The target was an Fe2OG dioxygenase domain-containing protein from Brassicaceae, or possibly one domain of it.

Target sequence: MRMMKHQGVEETEEELGMEVHTDRNMLTILCQNDVKDGLEVRARDNKRWIKANPSQDSSFIVLGGATLHVLLNCRVATGVHRVMRTGTKTRFSAGLFSVPKKDHLIYAPDEIVDAEHPRLFKPFDFEAYFQFTTEGPGRRDLAALRTYCGL

Starting minibinder: LFKKLSKEMEKEFKMSTDSSSGKESEAILKVKLESENYLNLEIIIDGKVLDFEAERVISFSIVDIN

Co-folded model of the target and the binder:
Amino acid sequence: MRMMKHQGVEETEEELGMEVHTDRNMLTILCQNDVKDGLEVRARDNKRWIKANPSQDSSFIVLGGATLHVLLNCRVATGVHRVMRTGTKTRFSAGLFSVPKKDHLIYAPDEIVDAEHPRLFKPFDFEAYFQFTTEGPGRRDLAALRTYCGL
Amino acid sequence: LFKKLSKEMEKEFKMSTDSSSGKESEAILKVKLESENYLNLEIIIDGKVLDFEAERVISFSIVDIN
């Protein structure tokens, strides 16, 4: 039995779909070629999917991760997204991920905490959270971060 | 794609906030490159300025349909 990694290989479109998830990092900035339909972002009303069809030349897709959500004291929602298999064209994408520096605890700064916005997450370690969702029972969603933090 | 992510990312973005009152407000996100491996996220929310330095990681994905 052979284990396969799925990292955007040039095989079949069935191997390249991605399940619904939230990125674990701070901010993800994506660009892709002119292949339409693939990346879908959950609408703010949590009832529909929005197809993200930027042009290759001038548009970026910006998604907030779970870490950014915590850093902003839950004031900004995470970007829930999925990747659907598309028609017959090859889709290329590139992503920039902003990742917390090593050994920095993640918590909302005092500036954004007050009586109306109490700090919601206790400080946590990003690398440990990342391992919890990668090698442990955690999933790539905000609920997994809450579980990791005992909420 | 790669060159855009490496050199052209000093941009300003707007984000909607989830106010407890249900009233819409905006946060402004500015991405500033610090070096080849680091960037700064400047976030302006409710008139407050927050700065976060982060590592920059670039990844690629290819979807082939055959």

All structures and outcomes here were computed, with a predicted interface rather than an assay deciding each comparison.

## Variant 1: M9K and S59T

The binder's Met9, in a loop, lay against target Ile29 and Leu96. Its Ser59, on strand 4, touched target Phe97 and shared a backbone hydrogen bond with Gly95. Under M9K and S59T, predicted affinity held roughly steady, and the starting design remained the incumbent. The pose shifted and Lys9 found no lasting partner, but Thr59 kept serine's contacts. Backbone pairing can survive a change of side chain, which may explain the tolerance.

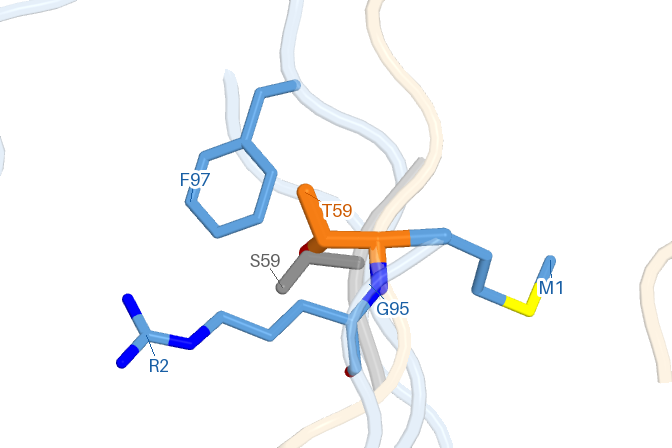
S59T, with the old side chain in gray, the new one in orange, and target residues including Gly95 and Phe97 in blue. Here and below, any dashes link polar atoms that lie close in one sampled model; the description keeps to bonds found in a majority of the models.

## Variant 2: L1S and L29I

The binder's terminal Leu1 touched target Cys31, Gln32 and Phe92 through Ala94, while Leu29 on strand 2 met target Leu27. This variant was predicted to gain greatly in affinity and became the incumbent. Ser1 hydrogen-bonded to the target's Asp57 backbone, Ile29 still met Leu27, and binder Phe2 reached target Ala94. A smaller terminus may have made room, and beta-branched isoleucine suits a strand, but their contributions could not be separated.

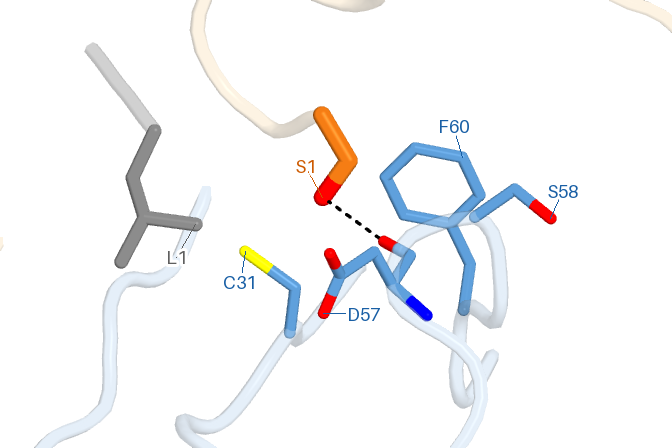
L1S near target Cys31, Asp57 and Phe60, with the old binder laid onto the new pose.

## Variant 3: S1T and S59T

Binder Ser1 bonded to the target's Asp57 backbone, and Ser59 lay along target Gly95 and Phe97. With S1T and S59T introduced, modelled affinity fell. Thr1 traded the hydrogen bond for contact with target Cys31, while Thr59 preserved its partners. Since S59T had appeared in a neutral variant, position 1 was the likelier cause.

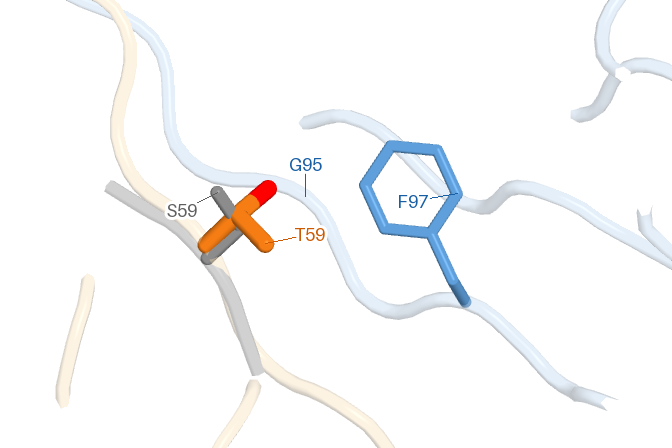
S59T beside target Gly95 and Phe97.

## Variant 4: L5I and L50T

Leu5, in the binder's helix, rested on target Ile29 and Phe60; Leu50, on strand 4, rested on target Glu111 and Ile112. Once both were replaced, predicted recognition of the target deteriorated. Ile5 had no stable contact, and Thr50 touched target Pro109 instead. Both replacements branch close to the backbone and probably lacked leucine's reach.

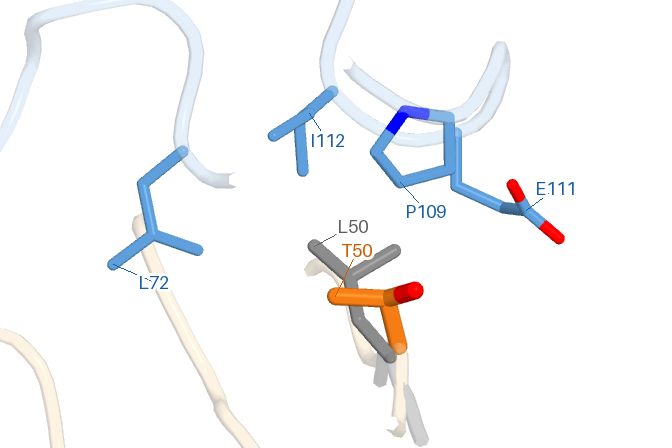
L50T among target Leu72, Pro109, Glu111 and Ile112.

## Variant 5: I45F and D46W

Binder Ile45, on strand 3, contacted target Arg75 and Ile112, and Asp46 in the following loop formed a salt bridge with Arg75. Assessed against the target, the variant showed a large loss in computed affinity. No reliable pose emerged. Removing the acid while adding bulky rings plausibly cost both charge pairing and fit.

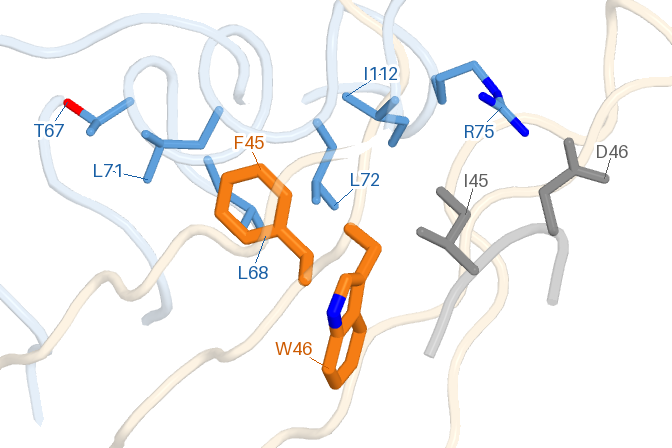
I45F and D46W near target Leu72, Arg75 and Ile112, with the variant laid onto the earlier design's pose.

## Variant 6: S1N and D64W

Binder Ser1 held its bond to target Asp57, while Asp64, on strand 4, only grazed target Arg2 and Met4. Predicted binding after S1N and D64W was far worse than the incumbent's. Asn1 kept the bond and added contact with target Cys31; Trp64 merely brushed target Glu13 through Glu15. Binder Ile58 left target Leu96, but these modest changes did not explain so large a drop.

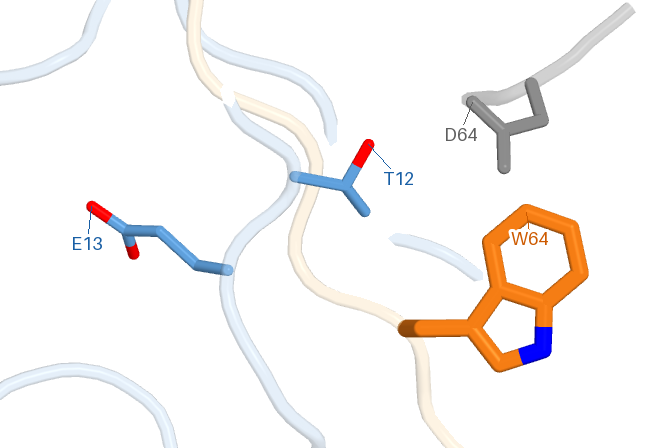
D64W near target Thr12 and Glu13, with the old binder laid onto the new pose.

## Variant 7: L5F and A27G

Binder Leu5 sat against target Ile29 and Phe60, and Ala27, on strand 2, scarcely reached target Val76. Under L5F and A27G, expected affinity changed little, so the incumbent stayed. Phe5 kept leucine's partners and spread onto target Cys31 and Ala94 through Leu96, while Gly27 lost touch. The patch apparently had room for a ring, though glycine's flexibility in a strand may have offset any benefit.

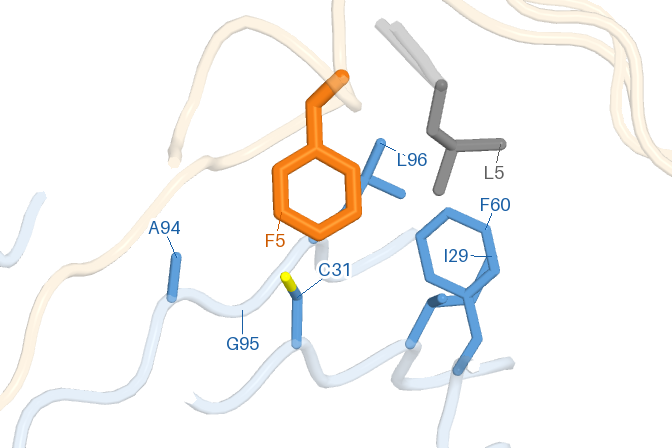
L5F against target Ile29, Cys31, Phe60 and Ala94 through Leu96.

## Variant 8: I29L and Y38I

Binder Ile29 touched target Leu27, and Tyr38, on strand 3, lay against target Lys101. This variant was predicted to lose much of its affinity. Leu29 still reached Leu27, but Ile38 had no settled partner, and binder Leu5 and Phe13 both left target Ile29. Losing a ring that could support lysine's long chain may have mattered, as may undoing the earlier mutation at position 29.

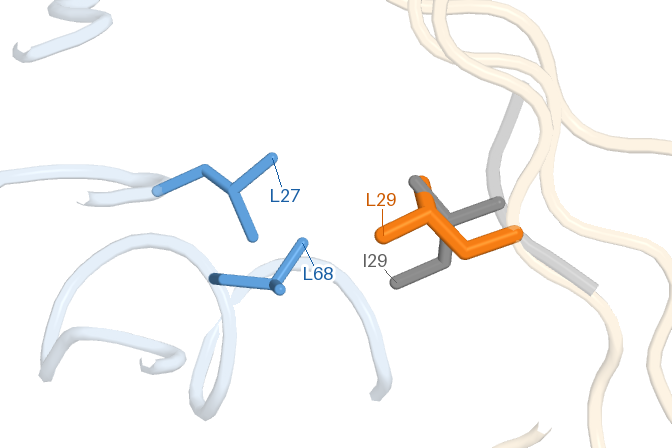
I29L with target Leu27 and Leu68.

## Variant 9: D18P and E53R

On strand 1, binder Asp18 formed a salt bridge with target Arg44 and a backbone bond with Arg75. Glu53, on strand 4, paired with target Lys101. With D18P and E53R introduced, computed affinity declined. Pro18 exchanged both interactions for contact with target Ala77, and Arg53 hardly met Lys101. Proline lacks an amide hydrogen and arginine repels lysine, so either could have been responsible.

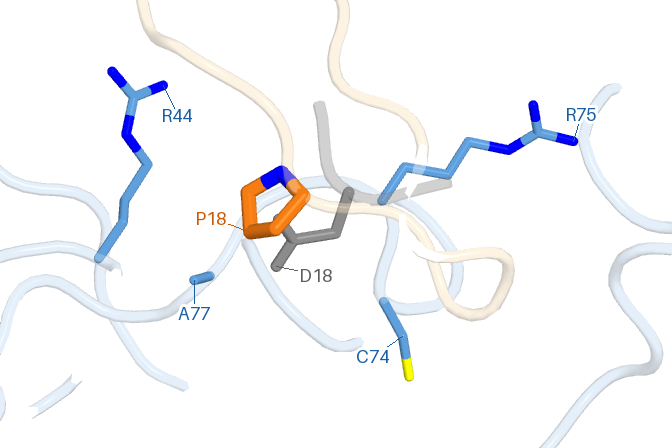
D18P near target Arg44, Arg75 and Ala77.

## Variant 10: L41H and K48V

Binder Leu41, on strand 3, nestled against target Met26 and Leu27, and Lys48, on strand 4, touched target Glu111. When these mutations were made, predicted recognition deteriorated sharply. The complex could not be placed with confidence. Polar histidine probably suited the hydrophobic patch poorly, and valine removed a positive charge beside an acid.

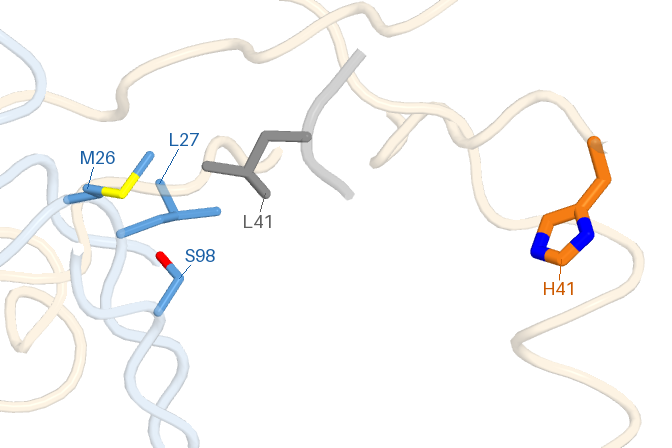
L41H near target Met26, Leu27 and Ser98, with the variant laid onto the earlier design's pose.

## Variant 11: F2L and V57I

The binder's helical Phe2 contacted target Cys31 and Ala94. Its Val57, on strand 4, touched target Val99 and paired with the Phe97 backbone. The variant registered a loss in modelled affinity. Ile57 kept those interactions and added target Met4, whereas Leu2 made no persistent contact. The missing ring offered the simpler explanation, though a poorer fit at position 57 remained possible.

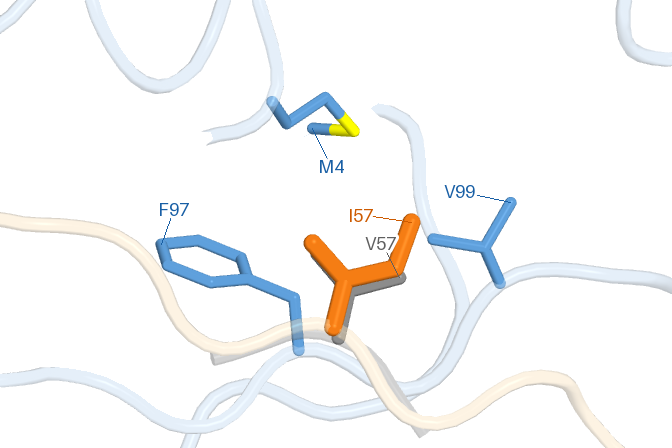
V57I with target Met4, Phe97 and Val99.

## Variant 12: D18E and D64S

Binder Asp18 engaged target Arg44 and the Arg75 backbone, while Asp64 skimmed target Arg2 and Met4. Predicted binding after D18E and D64S was about on par with the incumbent's, and neither was kept. Glu18 retained the backbone bond without the salt bridge, and Ser64 just brushed target Arg85. The bridge to Arg44 therefore seemed dispensable.

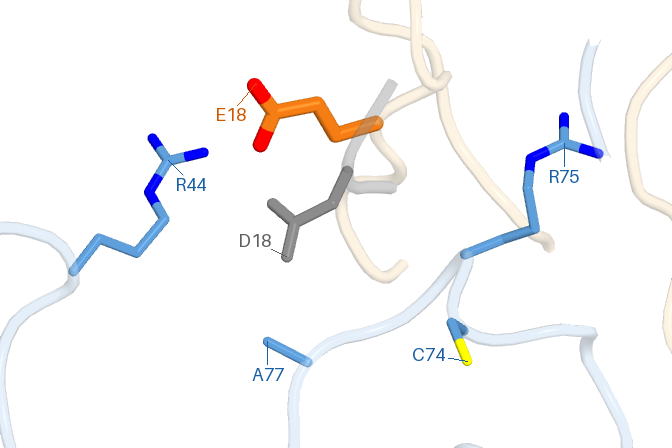
D18E near target Arg44 and Arg75.

## Variant 13: L50V and F52W

Binder Leu50 touched target Glu111 and Ile112; further along strand 4, Phe52 lay among target Met26, Leu71 and Pro109. Under L50V and F52W, predicted affinity went down. Trp52 added target Leu72, but Val50 retreated to Pro109, as threonine had, and binder Leu41 left target Leu27. A short side chain at position 50 again looked unfavorable, although the larger ring may also have displaced its neighbors.

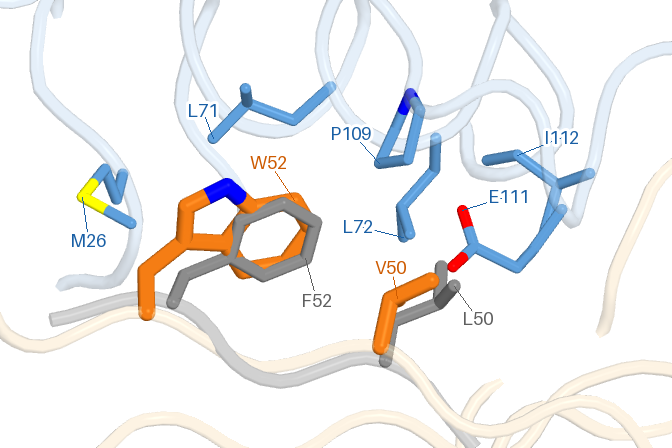
F52W and L50V among target Met26, Leu71, Leu72, Pro109 and Ile112.

## Variant 14: D18I and I65L

Binder Asp18 bonded to target Arg44 and Arg75, whereas Ile65, in the terminal loop, had no regular partner. This variant was expected to gain affinity and became the incumbent. Ile18 gave up the salt bridge but kept backbone bonding to Arg75. Leu65 touched target Arg91 and formed a backbone bond with Gly87, while binder Ser20 and Ser21 bonded to target His117 and Glu116. A strand-favoring residue at 18 and a better-anchored tail could each have helped.

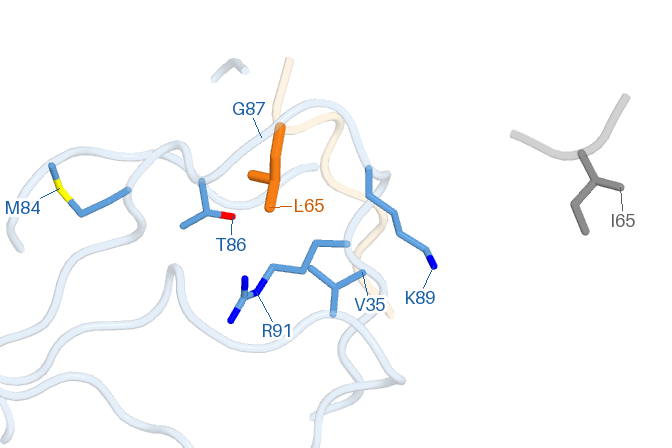
I65L near target Gly87, Lys89 and Arg91, with the old binder laid onto the new pose.

## Variant 15: V57T and V63L

On strand 4, binder Val57 and Val63 paired with the backbones of target Phe97 and Arg91, and Val57 also touched Val99. With V57T and V63L introduced, modelled affinity fell. Both backbone bonds survived, and Leu63 added contact with target Thr90 and Arg91, but Thr57 left Val99 for Met1. A hydroxyl in place of a methyl probably suited that nonpolar neighbor less well.

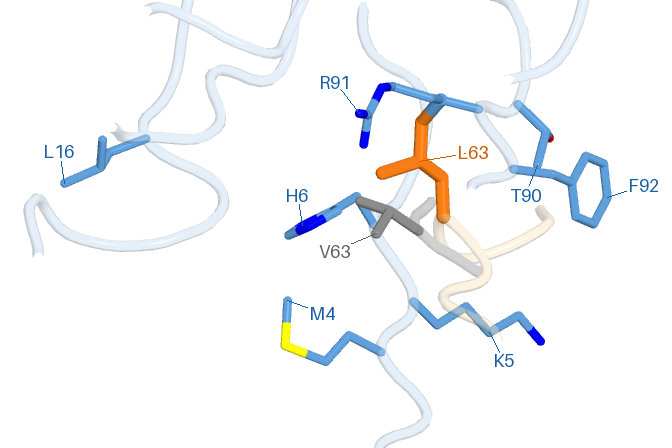
V63L near target Thr90, Arg91 and Phe92.

## Variant 16: Y38T and V57A

Binder Tyr38 leaned on target Lys101, and Val57 on target Val99. Following these mutations, predicted recognition worsened. Thr38 made no lasting contact, and Ala57 retained only its backbone bond to target Phe97. Both side chains were presumably too short, suggesting that strand pairing needed support from side-chain packing.

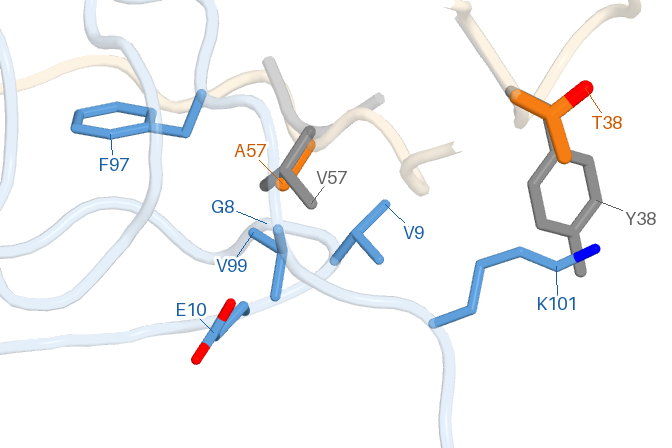
V57A and Y38T near target Phe97, Val99 and Lys101.

## Variant 17: L50M and A54L

Binder Leu50 now touched target Pro109, Glu111 and Ile112, while Ala54, on the same strand, sat against target Met26 and Ser98. The computed result was a large loss in affinity. Met50 exchanged Glu111 for target Leu72, and Leu54 added target Val99, yet binder Ile29 and Leu41 both lost target Leu27. Extra bulk at position 54 may have wedged the surfaces apart, though methionine could have shared the blame.

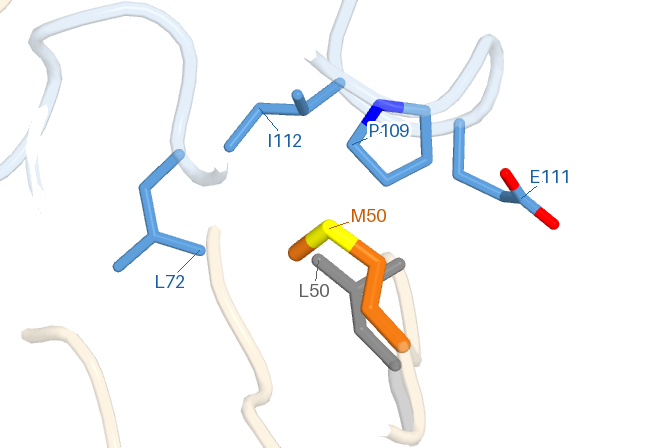
L50M among target Leu72, Pro109, Glu111 and Ile112.

## Variant 18: L50R and E53R

Binder Leu50 covered target Pro109, Glu111 and Ile112, and Glu53 formed a salt bridge with target Lys101. Predicted binding after L50R and E53R was much poorer than the incumbent's. No dependable pose was found. One arginine brought charge to a largely nonpolar patch and the other faced a like charge, so both were plausible liabilities.

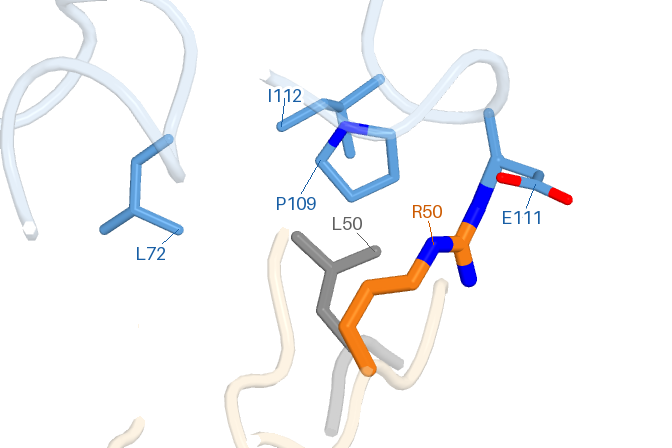
L50R near target Leu72, Pro109, Glu111 and Ile112.

## Variant 19: S6V and T17A

Ser6, in the binder's helix, had no consistent target contact, and Thr17, on strand 1, only brushed target Arg75 and Val76. Under S6V and T17A, predicted affinity went up, and both were kept. Neither new residue engaged the target more closely. Elsewhere, binder Met15 reached target Leu27 and Asn66 bonded to the Lys89 backbone, while bonds to target Glu116 disappeared. The contacts did not clearly explain the gain, which may have been indirect.

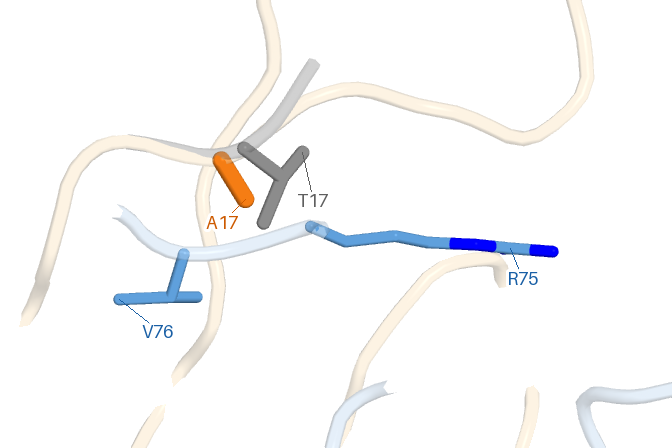
T17A beside target Arg75 and Val76.

## What the predictions favored

The best design was variant 19, carrying L1S, S6V, T17A, D18I, L29I and I65L. Its interface was confidently modelled, and its predicted binding was far better than that of the starting design.

Final sequence: SFKKLVKEMEKEFKMSAISSSGKESEAIIKVKLESENYLNLEIIIDGKVLDFEAERVISFSIVDLN

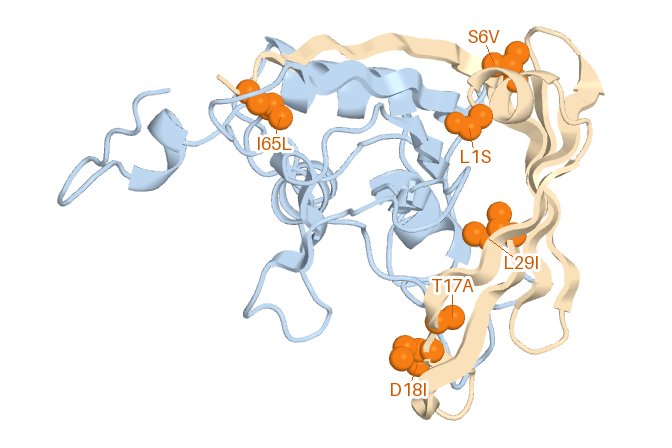
The final complex, with the target in pale blue, the binder in pale orange and side chains that differ from the start as orange spheres.

Because mutations came in pairs, preferences at single positions remained inferences. The predictions favored a binder that extended the target's sheet, with binder positions 55, 57, 59, 61 and 63 pairing with the backbones of target Val99, Phe97, Gly95, Ser93 and Arg91. Leu65 secured the tail near target Gly87, and position 18 supplied another backbone bond, to target Arg75, without needing an acid.

Around this framework, they favored nonpolar binder side chains of the proper size: Phe2 near target Ala94, leucine or phenylalanine at 5 against target Ile29 and Phe60, Ile29 and Leu41 on target Leu27, Phe52 and a small Ala54 by target Met26, and Val57 on target Val99. Leu50 suited target Pro109 and Ile112, and every variant replacing it fared worse. Binder Asp46 and Glu53 complemented target Arg75 and Lys101, with binder Tyr38 also supporting that lysine and serine preferred at position 1.

The predictions disfavored reversing the charge at 53, putting proline at 18, placing polar groups on the hydrophobic patches, shortening side chains at 38, 50 or 57, and adding bulk at 45, 46 or 54. Extra contacts at a mutated position were no guarantee of better predicted binding, particularly when neighboring residues lost theirs.